Mutations in a minibinder against inositol-phosphate phosphatase

The target was inositol-phosphate phosphatase from a Betaproteobacteria bacterium.

Target sequence: MASITSRYIVAQKIARKAGELAHDFFIRRRSLAIEAKGAQNYVTQADRTVEQLIFDELRREFPSDALLGEESASSFTASEDRVWVIDPVDGTHNFLRGARYYCVSIAYVEKGRREIGVVFDPEHDELFHAR

Starting binder sequence: MFFVFFKAKNPKDVLRKMRKFFRELLKAIKNNGPKDKKLVIKAIIILHVFIAFVKYRFGKGDDFNFSEDDRELIEEFQEIVKRFLKQ

Co-folded model of the target and the binder:
């Protein structure tokens, strides 16, 4: 069984990788001059794509851990001992208007209060983490 | 929302804003929690982001000392969130 330290290290790597992908979407939005009509669809696509990347990586590394994301919240069953909670693009309002304030957020919750929090701000290359 | 915390330089100001935000969030969860799992998920993420931010920007990692009132607020938040995740 993977350790809390292994989860902590892997979560930081995933947050950076997810942030790089979110940043790619942000750059393409500015360079493509996406019209307001399509902006929400673009943000939804970015959010889902980043979430899927995080889920795929976590599922590969920790196949026994439960995954909970913003899009899957209505289908989650909270009986699991180990749960990852994901907000793939926090600050979508800023993302939509081209402001450089968005981030990737990953939390891990283990029964008995062991917790990990990781936030990556790709625009400023700042990684915040605690366990 | 997290950017307000990331850019703050004064720990007293960060802690004051955090307390106000978490009290409002707890009130919202108590009023809407079982029906709005997205709110509960966002609350979990915000709690852990706050802990990470406070420890690294204003503390020495795990040595940061939350006040008794802050610890009680955090514990109440964790208990409510845990109950909703079990549903």
């Amino acid at each position: 069984m993977a350790s809390i330290t292994s989860r902590y290290i892997v979560a930081q790597k995933i947050a950076r990788k997810a942030g790089e992908l979110a940043h790619d979407f942000f750059i393409r939005r500015r360079s493509l001059a996406i019209e307001a009509k399509g902006a929400q669809n673009y943000v939804t696509q970015a959010d889902r794509t980043v979430e899927q990347l995080i889920f795929d990586e976590l599922r590969r590394e920790f196949p026994s851990d439960a995954l909970l994301g913003e899009e899957s919240a209505s289908s989650f069953t909270a009986s699991e001992d180990r749960v990852w909670v994901i907000d793939p693009v926090d600050g979508t309002h800023n993302f939509l208007r081209g402001a450089r304030y968005y981030c990737v957020s990953i939390a891990y919750v283990e029964k008995g209060r062991r917790e990990i929090g990781v936030v990556f701000d790709p625009e400023h290359d700042e990684l915040f983490h605690a366990r | 929302m997290f950017f307000v915390f990331f850019k703050a330089k004064n720990p007293k100001d960060v802690l004051r804003k955090m307390r106000k935000f978490f009290r409002e969030l707890l009130k919202a969860i108590k009023n809407n929690g079982p029906k709005d799992k997205k709110l509960v998920i966002k609350a979990i993420i915000i709690l852990h982001v706050f802990i990470a931010f406070v420890k690294y920007r204003f503390g020495k990692g795990d040595d940061f000392n939350f006040s008794e009132d802050d610890r009680e607020l955090i514990e109440e938040f964790q208990e409510i969130v845990k109950r909703f995740l079990k549903q």

All structures and outcomes described here are computational predictions, and none has been checked by experiment.

Design 1 introduced F6M in helix 1 and K37G and H48K in helix 3 of the starting binder, the initial template. With these mutations applied, predicted binding to the target was reduced. In the template, F6 lay against target V119 and F128, K37 hydrogen-bonded to the backbone of target F76, and H48 touched target A107 and hydrogen-bonded to E115. The variant could not be placed reliably on the target, so its contacts and the share of each mutation were unknown. The template was retained.

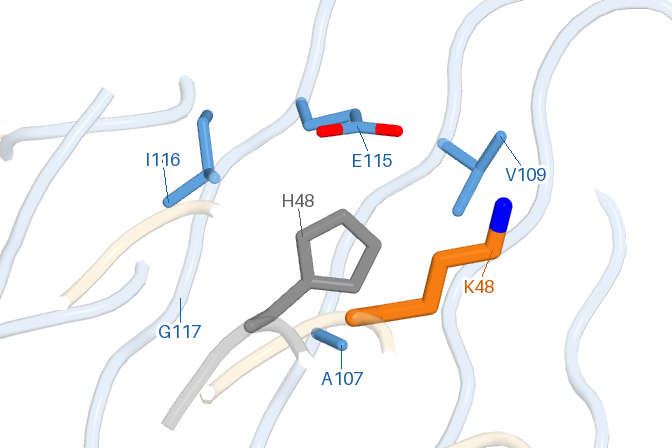
H48K is shown near target A107, V109 and E115, with the old side chain in gray, the new one in orange and target residues in blue. These views use one predicted model apiece and draw its polar contacts as dashes; only those that persist from model to model count as bonds in the text.

Design 2 combined H48A and V49G, both in helix 3. This form of the binder was predicted to grip the target far more tightly. A48 gave up the histidine's hydrogen bond to target E115, but kept contact with A107 and reached R114. G49 only grazed target V119, against which the valine had rested. Elsewhere, binder F2 gained contact with target V119, F6 with D121, and I45 with S105. Removing bulk from this face of the helix may have let the binder settle closer, outweighing the lost hydrogen bond, although the two mutations were not separated. This design became the template.

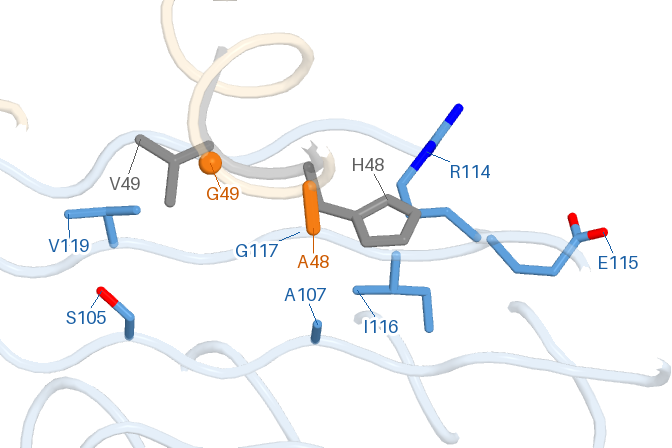
H48A and V49G are shown with target S105, A107, R114, E115 and V119.

Design 3 carried K37S and A52F in helix 3, with E75Y and F84N in helix 4. In this variant, modelled recognition of the target was far poorer. In the template, K37 touched target A73, A52 fitted against G117 and H129, E75 formed a salt bridge with R113, and F84 rested on F76. No dependable binding arrangement emerged for the variant. A ring in the tight space at position 52, or removal of the charge at 75, could have contributed, but neither was tested alone. The template was unchanged.

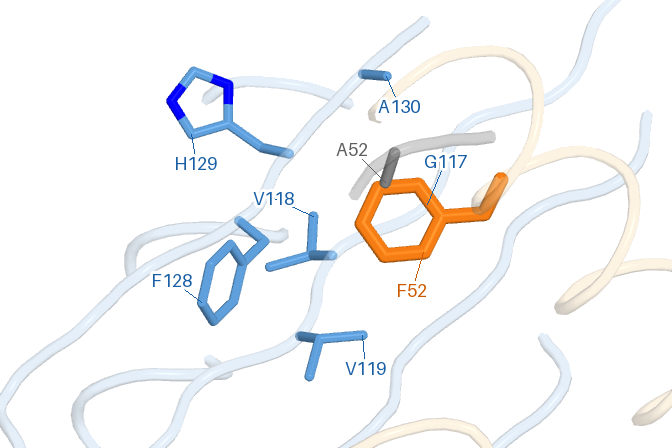
A52F is shown with target G117, V119, F128, H129 and A130.

Design 4 brought together F6N in helix 1 and K37E, K38V and A52Y in helix 3. The prediction flagged this set for a large possible loss of affinity. Binder F6 had contacted target D121 and F128, K37 had touched A73, K38 had brushed E70 and A73, and A52 had sat against G117 and H129. Again the position of the binder was uncertain. Both designs with an aromatic residue at 52 fared badly, consistent with limited room there, though both also changed K37 and other residues. The mutations were discarded.

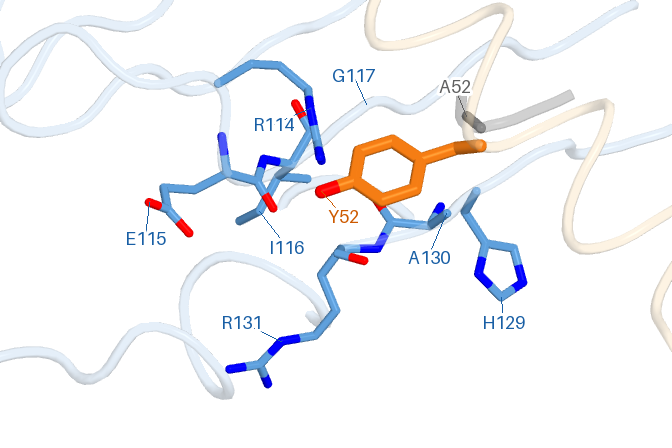
A52Y is shown with the variant laid onto the template's pose, near target G117, H129 and A130.

Design 5 made the single mutation F53I in helix 3. Introduced into this binder, it was a predicted improvement for binding. Both the old and new side chains lay against target F128. Binder F6 gained contacts with target C103 and V119, and R57 with F128, while F3 lost its contact with C103. The smaller, branched isoleucine probably preserved a hydrophobic contact while leaving its neighbours more room around the F128 ring. F53I was carried into the template.

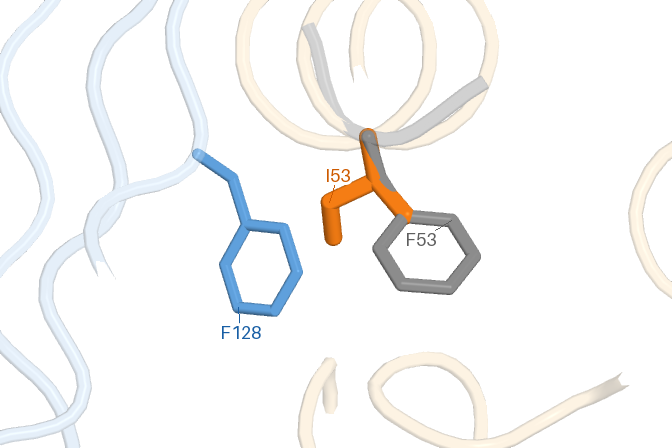
F53I is shown beside target F128.

Design 6 contained K7M in helix 1, L26I in helix 2, I41V in helix 3 and K82S in helix 4. With these mutations applied, binding was expected to be enhanced. M7 reached target Y101, whereas the lysine had made no lasting contact. Position 26 stayed out of the interface, and V41 kept the isoleucine's contacts with target L68, A73 and V85. S82 remained against target G112 and added a hydrogen bond to its backbone. Binder R57 also formed a salt bridge with target E126, while F84 left F76. The nonpolar contact at 7 and the short hydrogen-bonding side chain at 82 were plausible contributors, but neither was isolated. All four mutations entered the template.

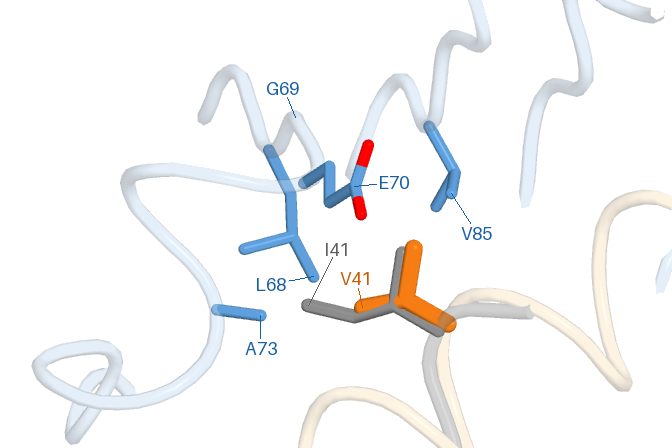
I41V is shown with target L68, E70, A73 and V85.

Design 7 introduced I53W in helix 3. The I53W form of the binder was predicted to hold the target less tightly. Tryptophan still contacted target F128, and new hydrogen bonds linked binder K55 to target Y8 and binder Y56 to target E126. However, binder F6 lost target C103, L47 lost R114, and A48 lost A107. As isoleucine had now outperformed both phenylalanine and tryptophan, a large ring here seemed to disturb packing elsewhere along the interface. The template kept I53.

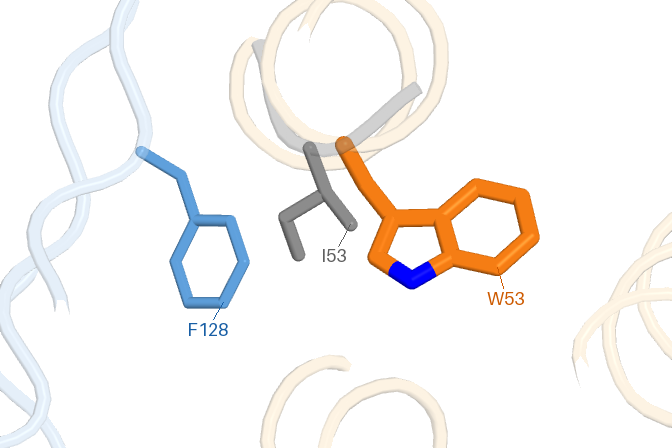
I53W is shown beside target F128.

Design 8 replaced three phenylalanines in helix 1 through F2L, F3V and F6I. In this variant, computed recognition of the target was better. L2 kept the contact with target C103 and added packing and a backbone hydrogen bond to D90. V3 retained target Y101 and Y102 but not D90 or G91, and I6 retained C103 and F128 but not V119 or D121. Binder V41 also lost target A73, and K55 lost its hydrogen bond to the R131 backbone. The gain therefore did not reflect broader contact; smaller aliphatic side chains may instead have let the start of the helix sit better against D90. The three mutations were adopted together.

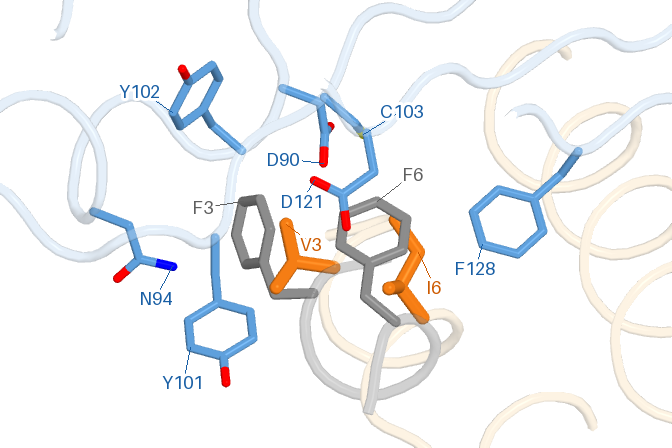
F3V and F6I are shown with target D90, Y101, Y102, C103, D121 and F128.

Design 9 tested L47Y in helix 3. The model pointed to a large possible drop in affinity. Tyrosine lay against target R114, as leucine had. Binder M1 lost its backbone hydrogen bond to target D90, I44 lost V109, and E75 lost its salt bridge with R113. New contacts from binder K37, V41 and L85 to target S74, A73 and G112, respectively, did not compensate. Such scattered changes suggested that the larger ring shifted the binder as a whole. L47 stayed in the template.

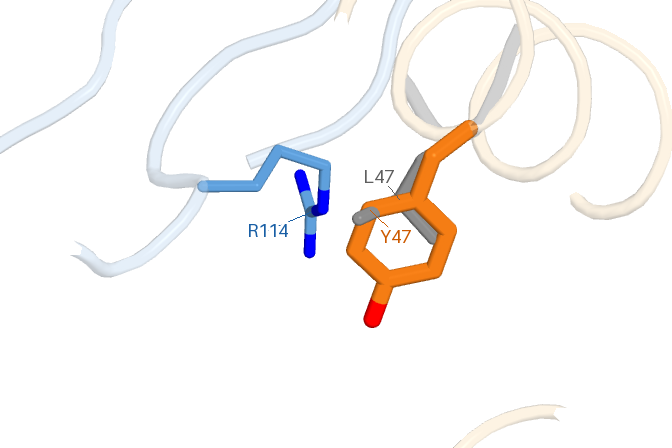
L47Y is shown beside target R114.

Design 10 introduced G49M in helix 3. In this binder, the mutation was a major setback for predicted binding. Methionine packed against target V119, which glycine had hardly reached, but binder M1 lost its hydrogen bond to target D90, L2 lost C103, and L85 lost V109. The side chain apparently acted as a wedge, making a local contact at the expense of more distant ones. This agreed with the earlier gain when V49 was removed alongside H48. Glycine was retained.

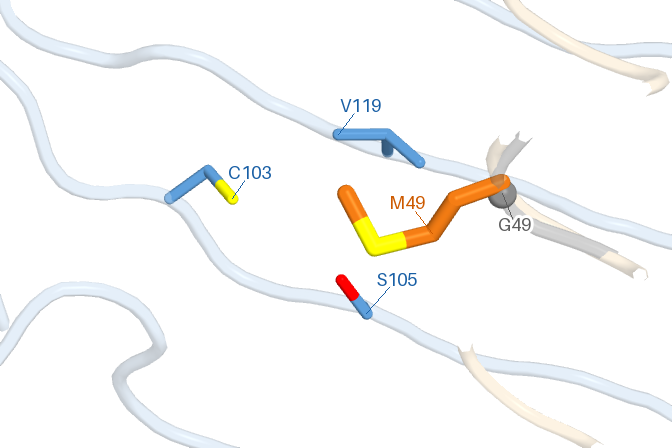
G49M is shown with target C103, S105 and V119.

Design 11 paired Y56K in helix 3 with G61P in the following loop. With both applied, binding was predicted to be reduced. K56 kept the tyrosine's contact with target F128 and also touched E126, without forming a salt bridge. Position 61 had no persistent target contact before or after. Binder V3 gained target G91 and L85 gained G112, but L2 lost C103, A48 lost A107, and Q78 lost its hydrogen bond to the G112 backbone. Either removal of the ring or stiffening of the loop by proline could have been responsible. Neither mutation was kept.

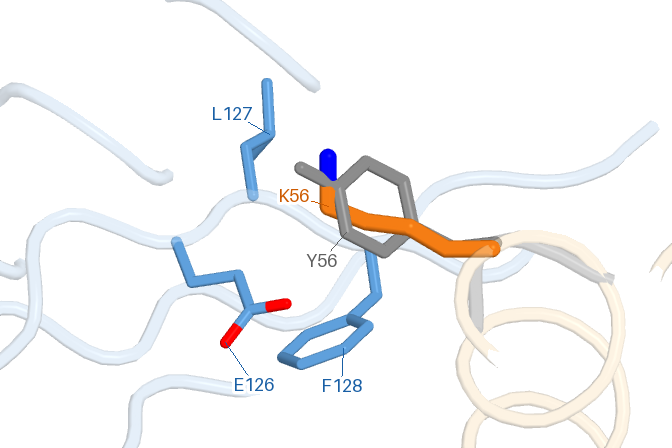
Y56K is shown with target E126, L127 and F128.

Design 12 combined L2K in helix 1 with E79Q in helix 4. This form had a weaker predicted grip on the target. K2 still touched target D90 but lacked the leucine's backbone hydrogen bond and its contact with C103. Q79 only skimmed target R113, with which the glutamate had formed a salt bridge. Binder V3 gained target C103 and V119, and V4 gained Y101, while M1 lost its bond to D90 and I6 lost C103 and F128. A charge near the nonpolar C103 and a missing charge beside R113 were both plausible costs. The template stood.

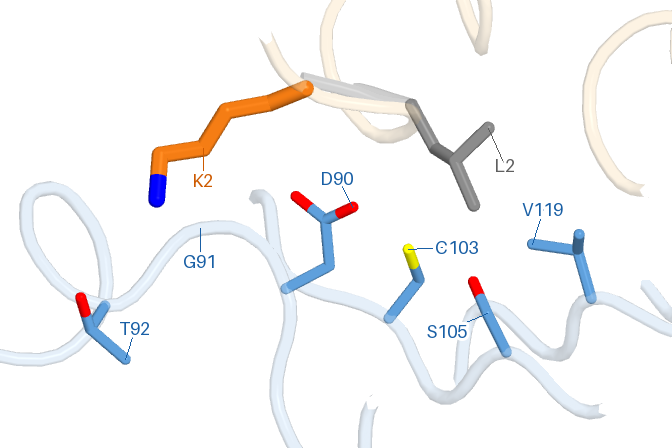
L2K is shown with target D90, G91, C103 and V119.

Design 13 made the mutation V81I in helix 4. In the V81I variant, predicted recognition of the target was essentially intact. Valine had no stable contact with the target, and isoleucine made only a glancing one with G112. The added carbon probably lay too near the edge of the interface to matter. With no clear gain, V81 was kept.

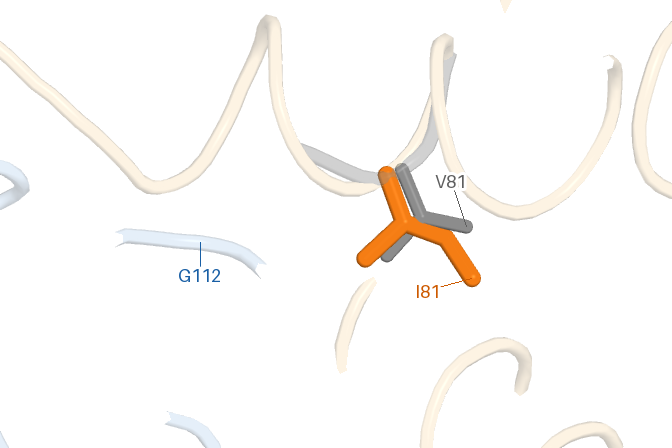
V81I is shown beside target G112.

Design 14 introduced Y56F in helix 3. The prediction indicated little or no change in affinity. Phenylalanine rested on target F128 just as tyrosine had, suggesting that the ring supplied the contact and the hydroxyl was dispensable. The template kept Y56.

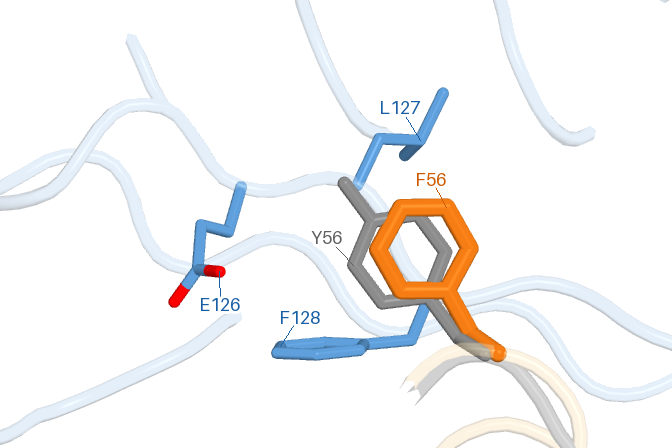
Y56F is shown with target E126, L127 and F128.

Design 15 carried M1V at the N terminus, with I45E and R57H in helix 3. Together they were a setback for modelled binding. V1 scarcely touched target D90 and lacked the methionine's backbone hydrogen bond. I45 had contacted target V85, I86, D87 and S105; E45 kept only D87 and S105 and placed a negative charge near the acidic D87 and D90. H57 stayed against target F128 but lost the arginine's salt bridge with E126. Binder K42 gained a salt bridge with target D87, V41 exchanged V85 for A73, and K37 lost A73. Repulsion at 45 was a likely cost, though each mutation removed an interaction. The design was not carried forward.

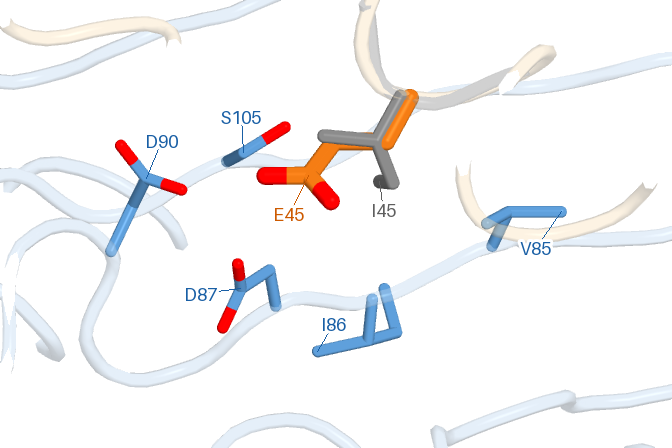
I45E is shown with target V85, I86, D87, D90 and S105.

Design 16 placed two tryptophans in helix 3 through V41W and G49W. With these applied, expected binding was sharply reduced. W41 extended the valine's contacts with target L68 and V85 to G69, E70, I86 and D87, and hydrogen-bonded to the I86 backbone. W49 went from the glycine's slight contact with target V119 to packing on C103 and V119 and hydrogen-bonding to D90 and S105. However, binder M1 and L2 lost their backbone hydrogen bonds to D90, and L2 lost C103. As with G49M, bulk at 49 seemed to displace the N terminus, although the role of W41 was unresolved. The template was retained.

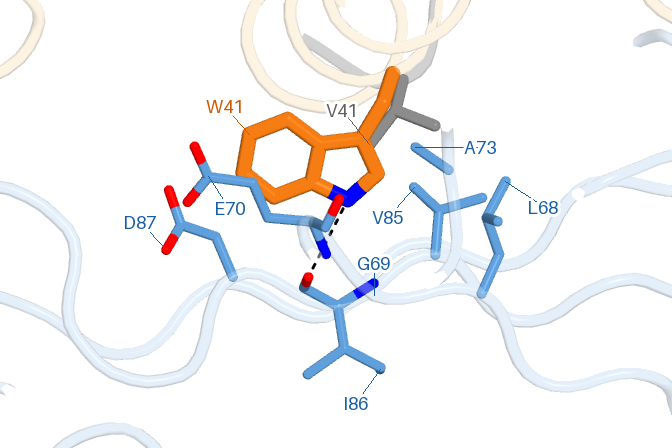
V41W is shown with target L68, G69, E70, V85, I86 and D87.

Design 17 combined L2F and V3E in helix 1, L47I in helix 3 and E75N in helix 4. This form of the binder was predicted to grip the target far less tightly. F2 kept contact with target D90 and C103 and added V119, but lacked the backbone hydrogen bond. E3 kept target Y101, lost Y102 and brought a like charge near D90. I47 hardly reached target R114, on which leucine had packed, and N75 traded the salt bridge with R113 for a marginal contact. Binder Q78 and S82 lost their hydrogen bonds to the target G112 backbone, while K37 gained S74 and K55 bonded to the R131 backbone. Both helix 1 and helix 4 thus appeared less well anchored, with no single cause identifiable. The mutations were discarded.

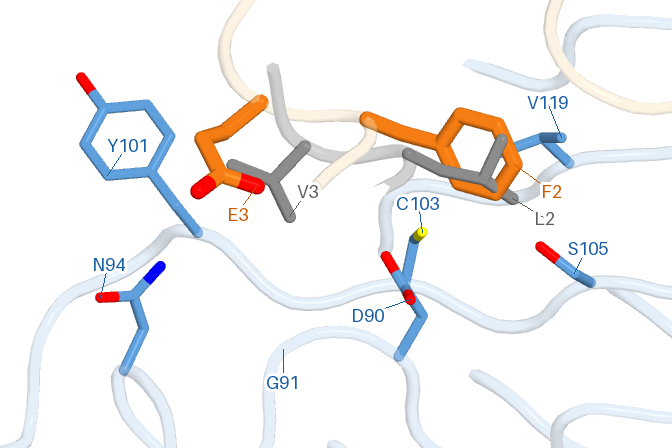
L2F and V3E are shown with target D90, G91, Y101, C103 and V119.

Design 8 was the best overall, with a confidently modelled interface and far better predicted binding than the starting binder. It carried F2L, F3V, F6I, K7M, L26I, I41V, H48A, V49G, F53I and K82S.

Final binder sequence: MLVVFIMAKNPKDVLRKMRKFFRELIKAIKNNGPKDKKLVVKAIIILAGFIAIVKYRFGKGDDFNFSEDDRELIEEFQEIVSRFLKQ

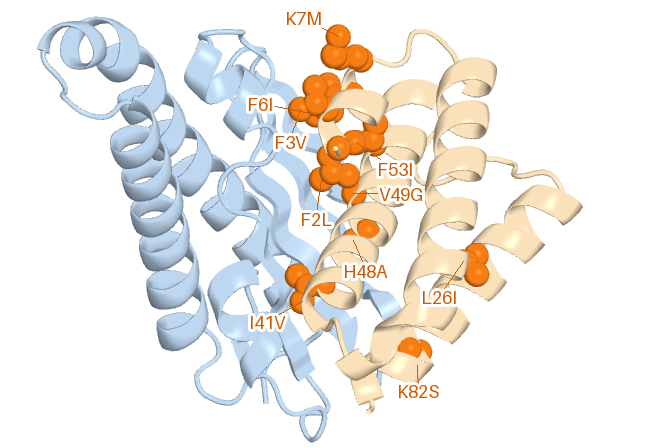
The final complex is shown with the target in pale blue, the binder in pale orange and the side chains that differ from the start as orange spheres.

For this target, the predictions favored a closely seated helix 3 with little bulk at its centre: alanine at binder positions 48 and 52, and glycine at 49, facing target V119. Around these they favored aliphatic residues, with V41 and I45 on target V85, L47 on R114, and I53 on F128, where tyrosine or phenylalanine at 56 served equally well. At the N terminus, the preferred arrangement had binder M1 and L2 hydrogen-bonded through the backbone to target D90, and nonpolar side chains at 2, 3, 6 and 7 covering Y101, Y102, C103 and F128. Polar anchors completed the interface, with binder R57 paired to target E126, E75 and E79 to R113, and Q78 and S82 bonded to the G112 backbone. Many of these preferences rested on grouped mutations; the clearest, from single mutations, were against a long side chain at 49 and aromatic rings at 47 and 53. Less directly, the predictions argued against rings at 52, acidic residues at 3 and 45 near target D87 and D90, and loss of the charged anchors. Added local contacts were not favored when they came at the cost of the binder's overall fit.